# Substitutions in an antibody against ribosome hibernation promoting factor

The antibody Fv covers one face of a helix and two neighbouring loops on ribosome hibernation promoting factor from Acidobacteriota. This surface mixes acidic and polar side chains with exposed aromatic rings.

Target sequence: MKVIYTGRHVEVSDALRASAQEGLDKMQAYLDDIIDVHVIFSVEKFRHMAEITLKTRTADFVASAESPDMYQSLAQALDKLETQAHKHAGKRQTGLSVKVHEALATEREA

Starting antibody: VH: QVQLQESGPGLVKPSQTLSLTCSFSGFSLDEAMIGVGWIRQPSGKGLEWLAYIDSEDYKEYNPSLKSRLTISKDTSKNQVSLKITSVTAADTAVYFCARRHSVFDDYWGQGTLVTVSS VL: DIQMTQSTSSLSASVGDRVTITCRASQRIHSLLAWYQQKPGKAVKLLIYYASILQSGVPSRFSGSGSGTDYTLTISSLQQEDFATYFCQQSYSDSTTFGQGTKLEIK

This is the structural model for those sequences.
Amino acid sequence: MKVIYTGRHVEVSDALRASAQEGLDKMQAYLDDIIDVHVIFSVEKFRHMAEITLKTRTADFVASAESPDMYQSLAQALDKLETQAHKHAGKRQTGLSVKVHEALATEREA
Amino acid sequence: QVQLQESGPGLVKPSQTLSLTCSFSGFSLDEAMIGVGWIRQPSGKGLEWLAYIDSEDYKEYNPSLKSRLTISKDTSKNQVSLKITSVTAADTAVYFCARRHSVFDDYWGQGTLVTVSS
Amino acid sequence: DIQMTQSTSSLSASVGDRVTITCRASQRIHSLLAWYQQKPGKAVKLLIYYASILQSGVPSRFSGSGSGTDYTLTISSLQQEDFATYFCQQSYSDSTTFGQGTKLEIK
């Protein structure tokens, strides 16, 4: 998985990058086909925003959060992203065999 | 040197509105990532967060008390105020104000006791 | 609403002891946790923020650790002035909450 960090009006510290990377590594255990991740940190006035775009072979996910603390924003964005991934996986598995579920998922990618 | 001091009525009758003022020095509410919050502690019990206001007038309230709380600020006077309506004996507590830097309360006042009694 | 649980309400120890105080969150809070010290009649003091970073002016015998839902405060060699009540606080949510407190008493 390739991860790109971008700071807008803020430097991306080693600690902030490590925190984001830890969350992404845990998510990689759930999502085997992660291709690209872009993590954007921005500050406007007193609001800190974290936005994560996660691209997989089958779907793209985007989540963001803002707060007075960049680590709070990052943590919330990571949790929103995981919720989207869980919902996507759960939808595929609901009431169907694994074989049928995979076929339906393939049709939706087109 | 950061200092905060609470002032309040000491005694309030049930059903009245409790008004509290936090006066502070050593910082200003126009500084980045700075705000002031209110926390209370009933005798012998834990801490309960009430409300927070920041330099951009963004406000957050404890959801369980939100309908009774109003927080406001006067940046020129270095003051933050809290009102709690319709008080009962359950509102008897020591009330603290604290400076919040980002999301943590790094400096606290000494607290002021408010007793709700008929 | 994130519930913070300090399972031990009171702990007895002697000067010089190593003491640990635990705090558990009802969901993961990504190390957005602080520890506070409260003594009767005094302002509450911030000890630790981001779970492990020592606040300026706090003695180095205090340390914090943990991740996910489980966090600890450690006092490596207890001093007379450390007898107090200790609270954890989560700041993951906009609605911040505190643990119930752990009172550290002289044995």

The target helix presents Tyr71, Gln72, Ala75, Gln76, Asp79 and Glu82, mainly to the light chain. The heavy chain meets the target loops carrying Phe46 and Asp69. Numbering is sequential along each chain and follows no antibody convention.

The structures and binding effects described here, however plausible, are predictions rather than measurements. Each variant is compared with the parent sequence, meaning the best design up to that point.

## Heavy-chain Glu56Asp

Heavy-chain Glu56, in CDR-H2, lies against target Phe46 and hydrogen-bonds to its backbone. With Glu56Asp, predicted affinity is about level, and the parent sequence stays. The shorter aspartate still touches Phe46 but loses the hydrogen bond, which suggests that the bond contributes little.

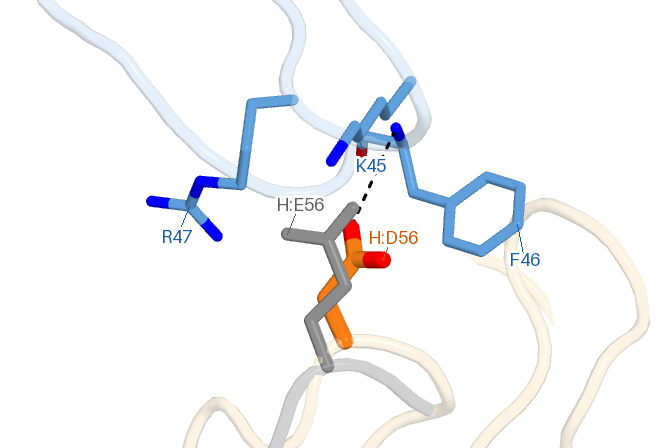
Heavy-chain Glu56Asp, with the old side chain gray, the new one orange, and target Lys45, Phe46 and Arg47 blue. Only one of the repeated predictions is pictured each time, with dashes for its possible hydrogen bonds; a bond that most other predictions lack is treated as absent in the text.

## Light-chain Arg28Tyr and Tyr50Met

Light-chain Arg28, in CDR-L1, forms salt bridges with target Asp79 and Glu82. Light-chain Tyr50, in CDR-L2, hydrogen-bonds to target Asp69 and rests against it and Tyr71. The binder bearing both substitutions is predicted to stick far worse than the parent sequence. It cannot be placed reliably, but losing both a complementary charge and a hydrogen-bond donor is a plausible cause.

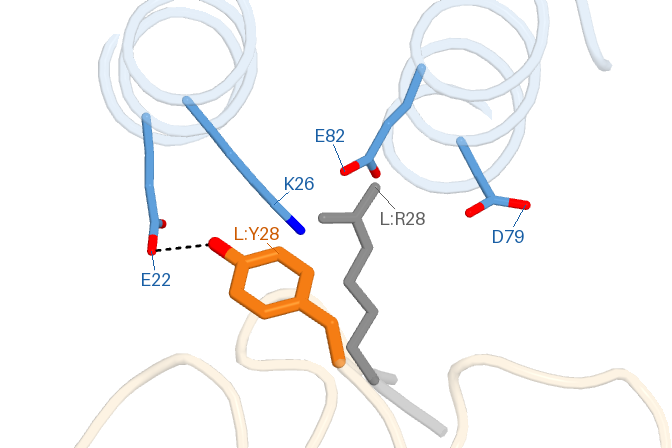
Light-chain Arg28Tyr with target Glu22, Lys26, Asp79 and Glu82.

## Heavy-chain Val103Thr with light-chain Ser91Ala and Tyr92His

Heavy-chain Val103, in CDR-H3, touches target Asp69. In CDR-L3, light-chain Ser91 grazes target Gln72, while light-chain Tyr92 lies along target Ala75, Gln76 and Asp79, hydrogen-bonding to Asp79 and, through its backbone, to Gln72 and Gln76. This variant is dropped, with weaker predicted binding. Its pose is uncertain, though histidine may cover the helix less well than tyrosine.

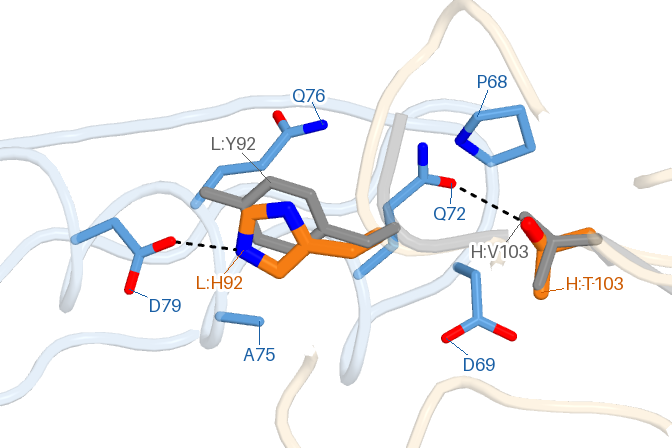
Light-chain Tyr92His and heavy-chain Val103Thr with target Asp69, Gln72, Ala75, Gln76 and Asp79.

## Heavy-chain Asp105Phe

Heavy-chain Asp105, in CDR-H3, has no lasting contact with the target. The Asp105Phe variant is predicted to gain affinity and becomes the parent sequence. Phenylalanine makes no lasting contact either, although light-chain Ser91 gains a backbone hydrogen bond to target Gln72. The benefit may be indirect, perhaps through the way the antibody loops settle.

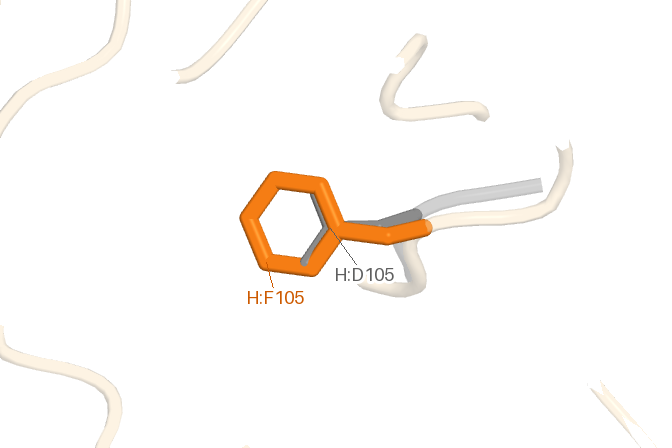
Heavy-chain Asp105Phe, with no target residue near enough to show.

## Heavy-chain Met33Gly and Tyr58Trp with light-chain Ser91Ala

Heavy-chain Met33, in CDR-H1, rests on target His48, and heavy-chain Tyr58, in CDR-H2, brushes target Arg47. Light-chain Ser91 has its backbone bond to target Gln72. The binder bearing all three substitutions is expected to stick better, so they are carried forward.

Heavy-chain Trp58 lies against target Phe46 and Arg47, while Gly33 gives up the methionine's contact. Light-chain Ser93 now bonds to target Gln72 through its backbone, as light-chain Ala91 and Asp94 cease to bond there. The broader tryptophan ring may help, but its share cannot be separated from the others.

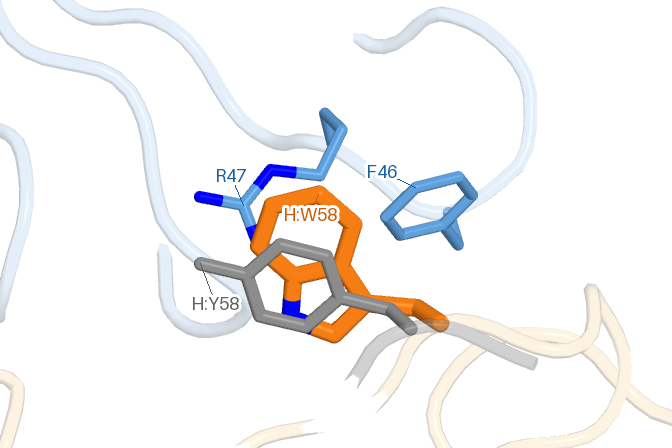
Heavy-chain Tyr58Trp with target Phe46 and Arg47.

## Heavy-chain Ser55Gly

Heavy-chain Ser55, in CDR-H2, makes no persistent target contact in this parent sequence. Ser55Gly brings no clear gain or loss in predicted binding and is set aside. Glycine skims target Phe46 and heavy-chain Asp54 settles against that residue, so the serine side chain appears dispensable.

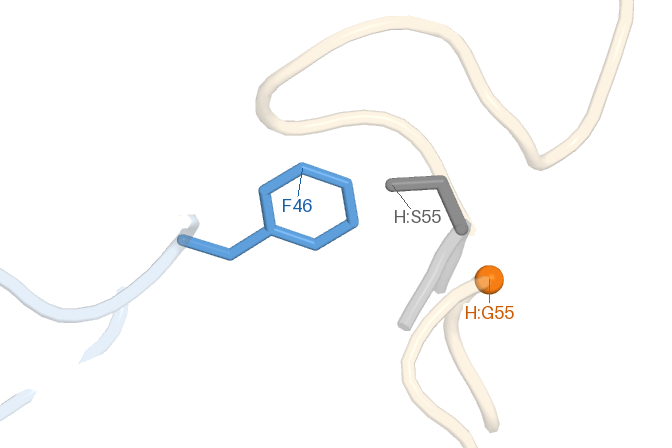
Heavy-chain Ser55Gly with target Phe46.

## Light-chain Tyr50His

Light-chain Tyr50 touches target Asp69 and Tyr71 and hydrogen-bonds to the aspartate. With Tyr50His, computed affinity falls sharply. Histidine keeps the bond and the Tyr71 contact but no longer packs against Asp69. Elsewhere, heavy-chain Trp58 leaves target Arg47, and a backbone bond to target Gln72 passes from light-chain Ser93 to Ala91. Tyrosine's size and reach therefore seem to matter beyond the hydrogen bond itself.

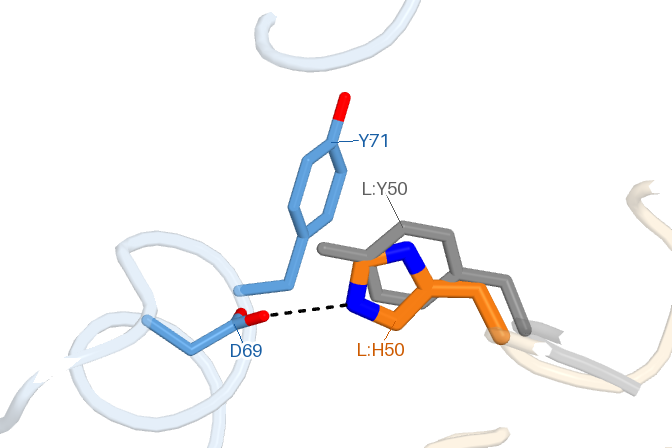
Light-chain Tyr50His with target Asp69 and Tyr71.

## Heavy-chain Val36Ile and Val103Ile

Heavy-chain Val36, in CDR-H1, has no stable target contact, while heavy-chain Val103 touches target Asp69. The binder bearing both isoleucines is predicted to stick better and becomes the parent sequence. Heavy-chain Ile103 reaches target Gln72 as well as Asp69, while heavy-chain Ile36 stays out of contact and Trp58 loses its packing against target Arg47. The extra carbon at position 103 probably fills space at the interface, although position 36 could contribute from within.

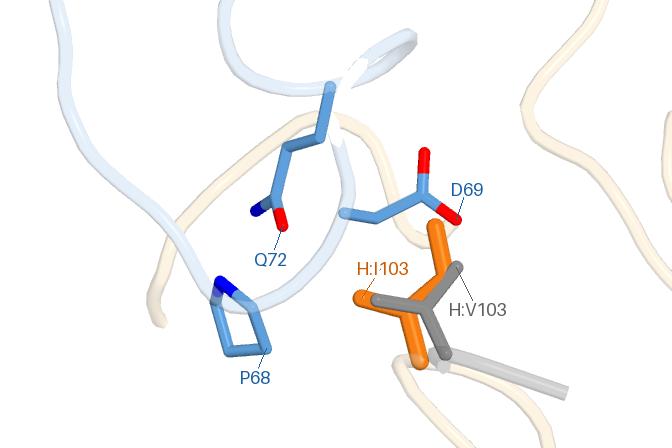
Heavy-chain Val103Ile with target Pro68, Asp69 and Gln72.

## Heavy-chain Ser102Thr with light-chain Ala91Leu

Heavy-chain Ser102, in CDR-H3, now hydrogen-bonds to target Asp69, and light-chain Ala91 grazes target Gln72. This variant is discarded, with much weaker predicted binding. Threonine touches Asp69 without the bond, and leucine still only grazes Gln72, to which light-chain Asp94 bonds again. The lost serine bond or crowding by either larger side chain could be responsible.

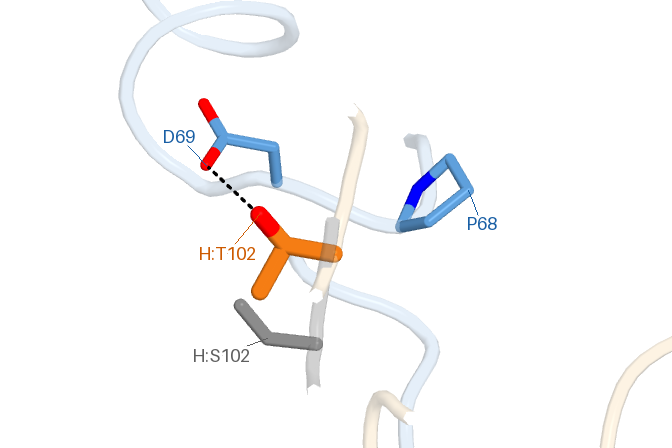
Heavy-chain Ser102Thr with target Pro68 and Asp69.

## Heavy-chain Gly33Phe with light-chain His30Leu and Leu32Met

Heavy-chain Gly33 lightly touches target Phe46. In CDR-L1, light-chain His30 meets target Ala75 and hydrogen-bonds to Asp79, while light-chain Leu32 rests on target Tyr71 and Gln72. Predicted affinity drops steeply with these substitutions. No dependable pose emerges, but leucine cannot replace histidine's hydrogen bond, and phenylalanine may crowd the target loop.

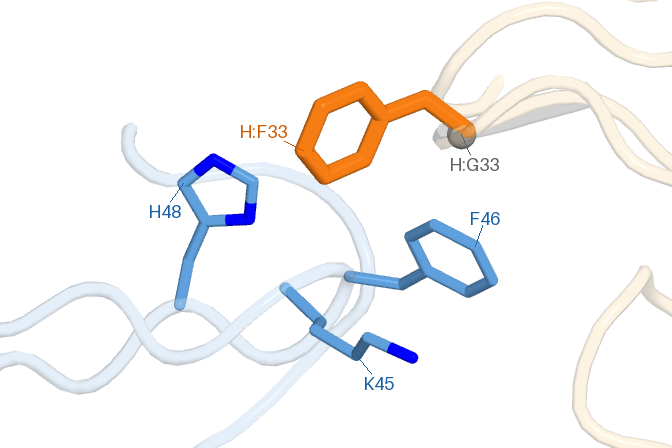
Heavy-chain Gly33Phe, laid onto the earlier design's pose, with target Lys45, Phe46 and His48.

## Heavy-chain Gly33Met and Ile103Leu

Heavy-chain Gly33 skims target Phe46, and heavy-chain Ile103 contacts target Asp69 and Gln72. The binder bearing both substitutions is modelled to stick far worse. Leucine keeps the same partners, methionine brushes target His48 and Pro68, and heavy-chain Ala32 loses target Phe46. A displaced CDR-H1 or leucine's different branching may matter, but the contacts do not readily explain so large a loss.

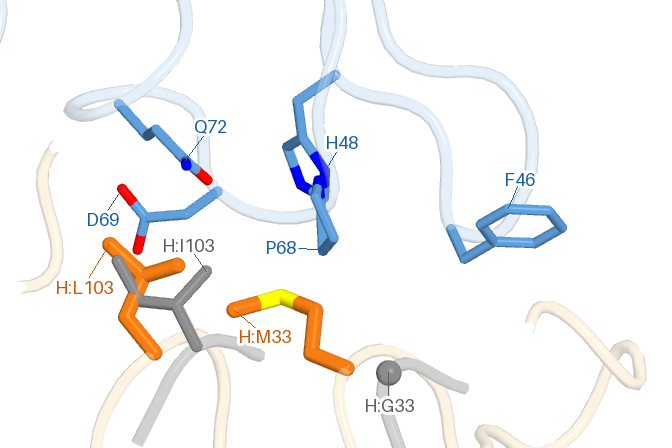
Heavy-chain Ile103Leu and Gly33Met with target Phe46, His48, Pro68, Asp69 and Gln72.

## Heavy-chain Gly33Ser with light-chain Arg28Tyr

Heavy-chain Gly33 sits at the edge of target Phe46, while light-chain Arg28 pairs with target Asp79 and Glu82. This variant is dropped for weaker predicted binding. Tyrosine rests on target Lys26, serine grazes target Phe46, His48 and Pro68, and light-chain Ala91 gains a backbone bond to target Gln72. These contacts probably fail to repay the lost salt bridges.

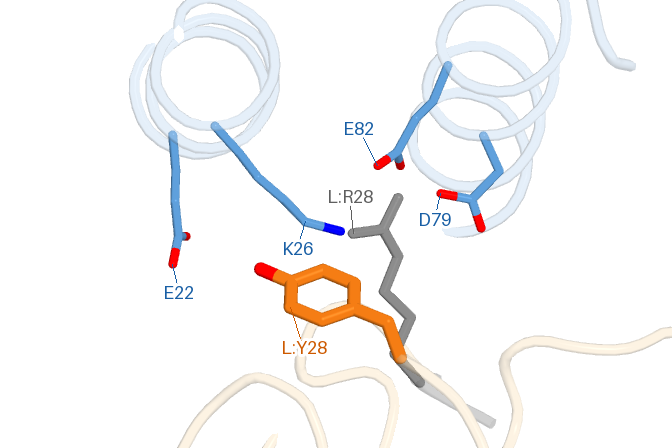
Light-chain Arg28Tyr with target Glu22, Lys26, Asp79 and Glu82.

## Light-chain Arg28Asn, His30Trp and Leu32Tyr

Together, light-chain Arg28, His30 and Leu32 follow the target helix from Glu82 back to Tyr71. Replacing all three sends computed affinity far down. The new contacts cannot be assigned with confidence, but removing a positive charge while adding bulky rings may spoil the fit to this acidic helix.

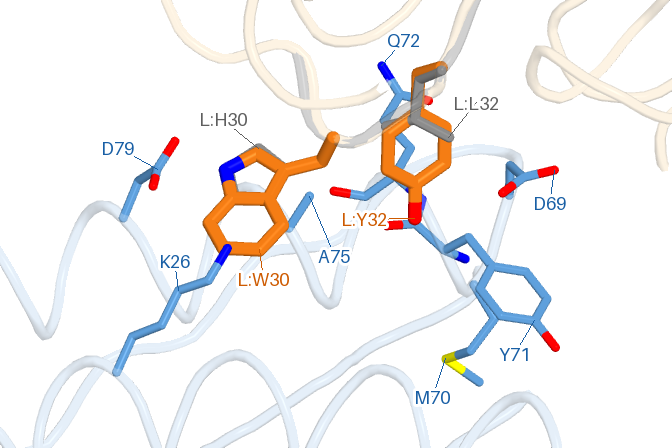
Light-chain Leu32Tyr and His30Trp, laid onto the earlier design's pose, with target Tyr71, Gln72, Ala75 and Asp79.

## Heavy-chain Gly33Met and Asp54Glu with light-chain His30Tyr

Heavy-chain Asp54, in CDR-H2, lies against target Phe46, which heavy-chain Gly33 just reaches. Light-chain His30 contacts target Ala75 and Asp79. The binder bearing these substitutions is expected to stick much less well than the parent sequence.

Tyrosine preserves histidine's contacts, including the hydrogen bond, and heavy-chain Met33 and Trp58 meet target His48 and Arg47 respectively. However, heavy-chain Glu54 and Glu56 no longer sit closely against target Phe46, so a looser hold on that ring is a possible cause.

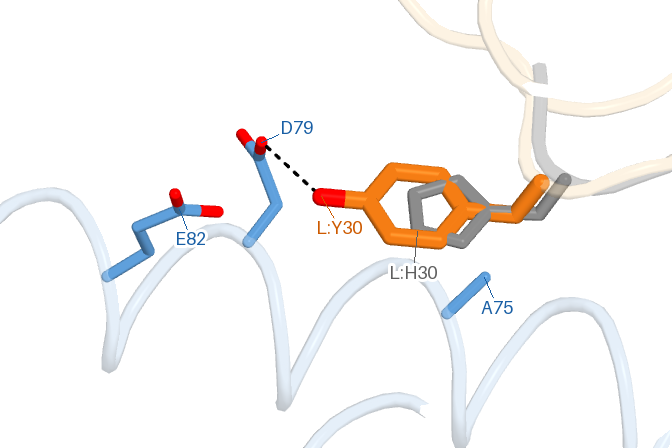
Light-chain His30Tyr with target Ala75, Asp79 and Glu82.

## Heavy-chain Ile103Thr

Heavy-chain Ile103 spans target Asp69 and Gln72. The Ile103Thr variant is rejected, as it is predicted to bind far more weakly. Threonine retains only the Asp69 contact. It branches like isoleucine but is shorter and polar, which suggests that this position rewards nonpolar bulk reaching Gln72.

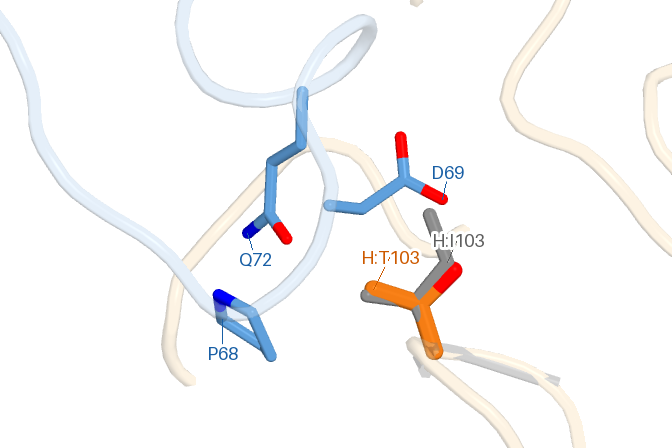
Heavy-chain Ile103Thr with target Pro68, Asp69 and Gln72.

## Heavy-chain Gly33Met and Arg100Lys

Heavy-chain Gly33 brushes target Phe46, and heavy-chain Arg100, in CDR-H3, grazes target Pro68. Predicted affinity goes down with this pair. Methionine rests on target His48, lysine has no lasting contact, and light-chain Asp94 replaces Ser93 in bonding to target Gln72. Methionine again accompanies a loss, hinting that glycine suits this loop, although lysine may share the responsibility.

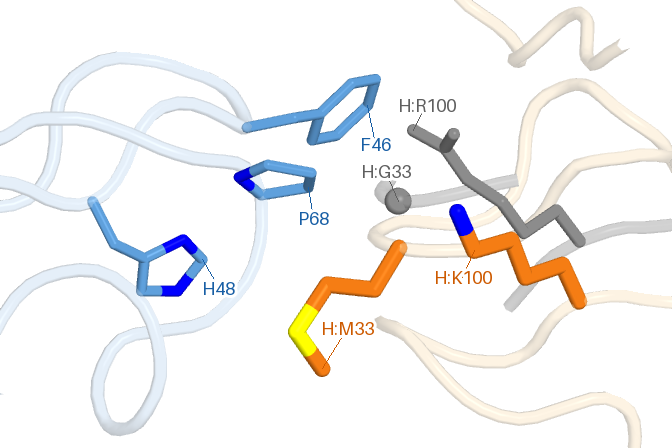
Heavy-chain Gly33Met and Arg100Lys with target Phe46, His48 and Pro68.

## What the predictions favor

The best design carries heavy-chain Met33Gly, Val36Ile, Tyr58Trp, Val103Ile and Asp105Phe, plus light-chain Ser91Ala. It is predicted to bind far better than the starting antibody, and its interface is modelled with confidence.

Final antibody: VH: QVQLQESGPGLVKPSQTLSLTCSFSGFSLDEAGIGIGWIRQPSGKGLEWLAYIDSEDWKEYNPSLKSRLTISKDTSKNQVSLKITSVTAADTAVYFCARRHSIFFDYWGQGTLVTVSS VL: DIQMTQSTSSLSASVGDRVTITCRASQRIHSLLAWYQQKPGKAVKLLIYYASILQSGVPSRFSGSGSGTDYTLTISSLQQEDFATYFCQQAYSDSTTFGQGTKLEIK

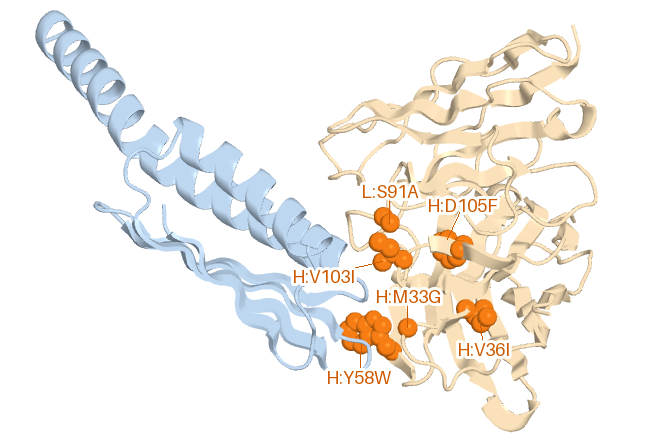
The final complex, with the target pale blue, the binder pale orange and side chains that differ from the start as orange spheres.

Along the target helix, the predictions favor a positive charge at light-chain position 28, facing target Asp79 and Glu82. They also favor hydrogen-bonding rings at light-chain 30 and 92 near target Asp79, and leucine at light-chain 32 against target Tyr71 and Gln72. These preferences rest on combined substitutions, so their individual weights are uncertain.

The clearest evidence lies around target Asp69, where single substitutions support tyrosine at light-chain 50 and isoleucine at heavy-chain 103. A small hydrogen-bond donor, heavy-chain Ser102, appears to complete that patch. Away from direct contact, phenylalanine is favored over aspartate at heavy-chain 105.

At target Phe46, the favored arrangement keeps heavy-chain Ala32, Asp54 and Glu56 close, with Glu56 also pairing with target Lys45. Glycine appears preferable at heavy-chain 33, though that position is never varied alone. Overall, the predictions argue against removing the light-chain salt bridges, adding bulk across CDR-L1, or shortening the side chains at light-chain 50 and heavy-chain 103.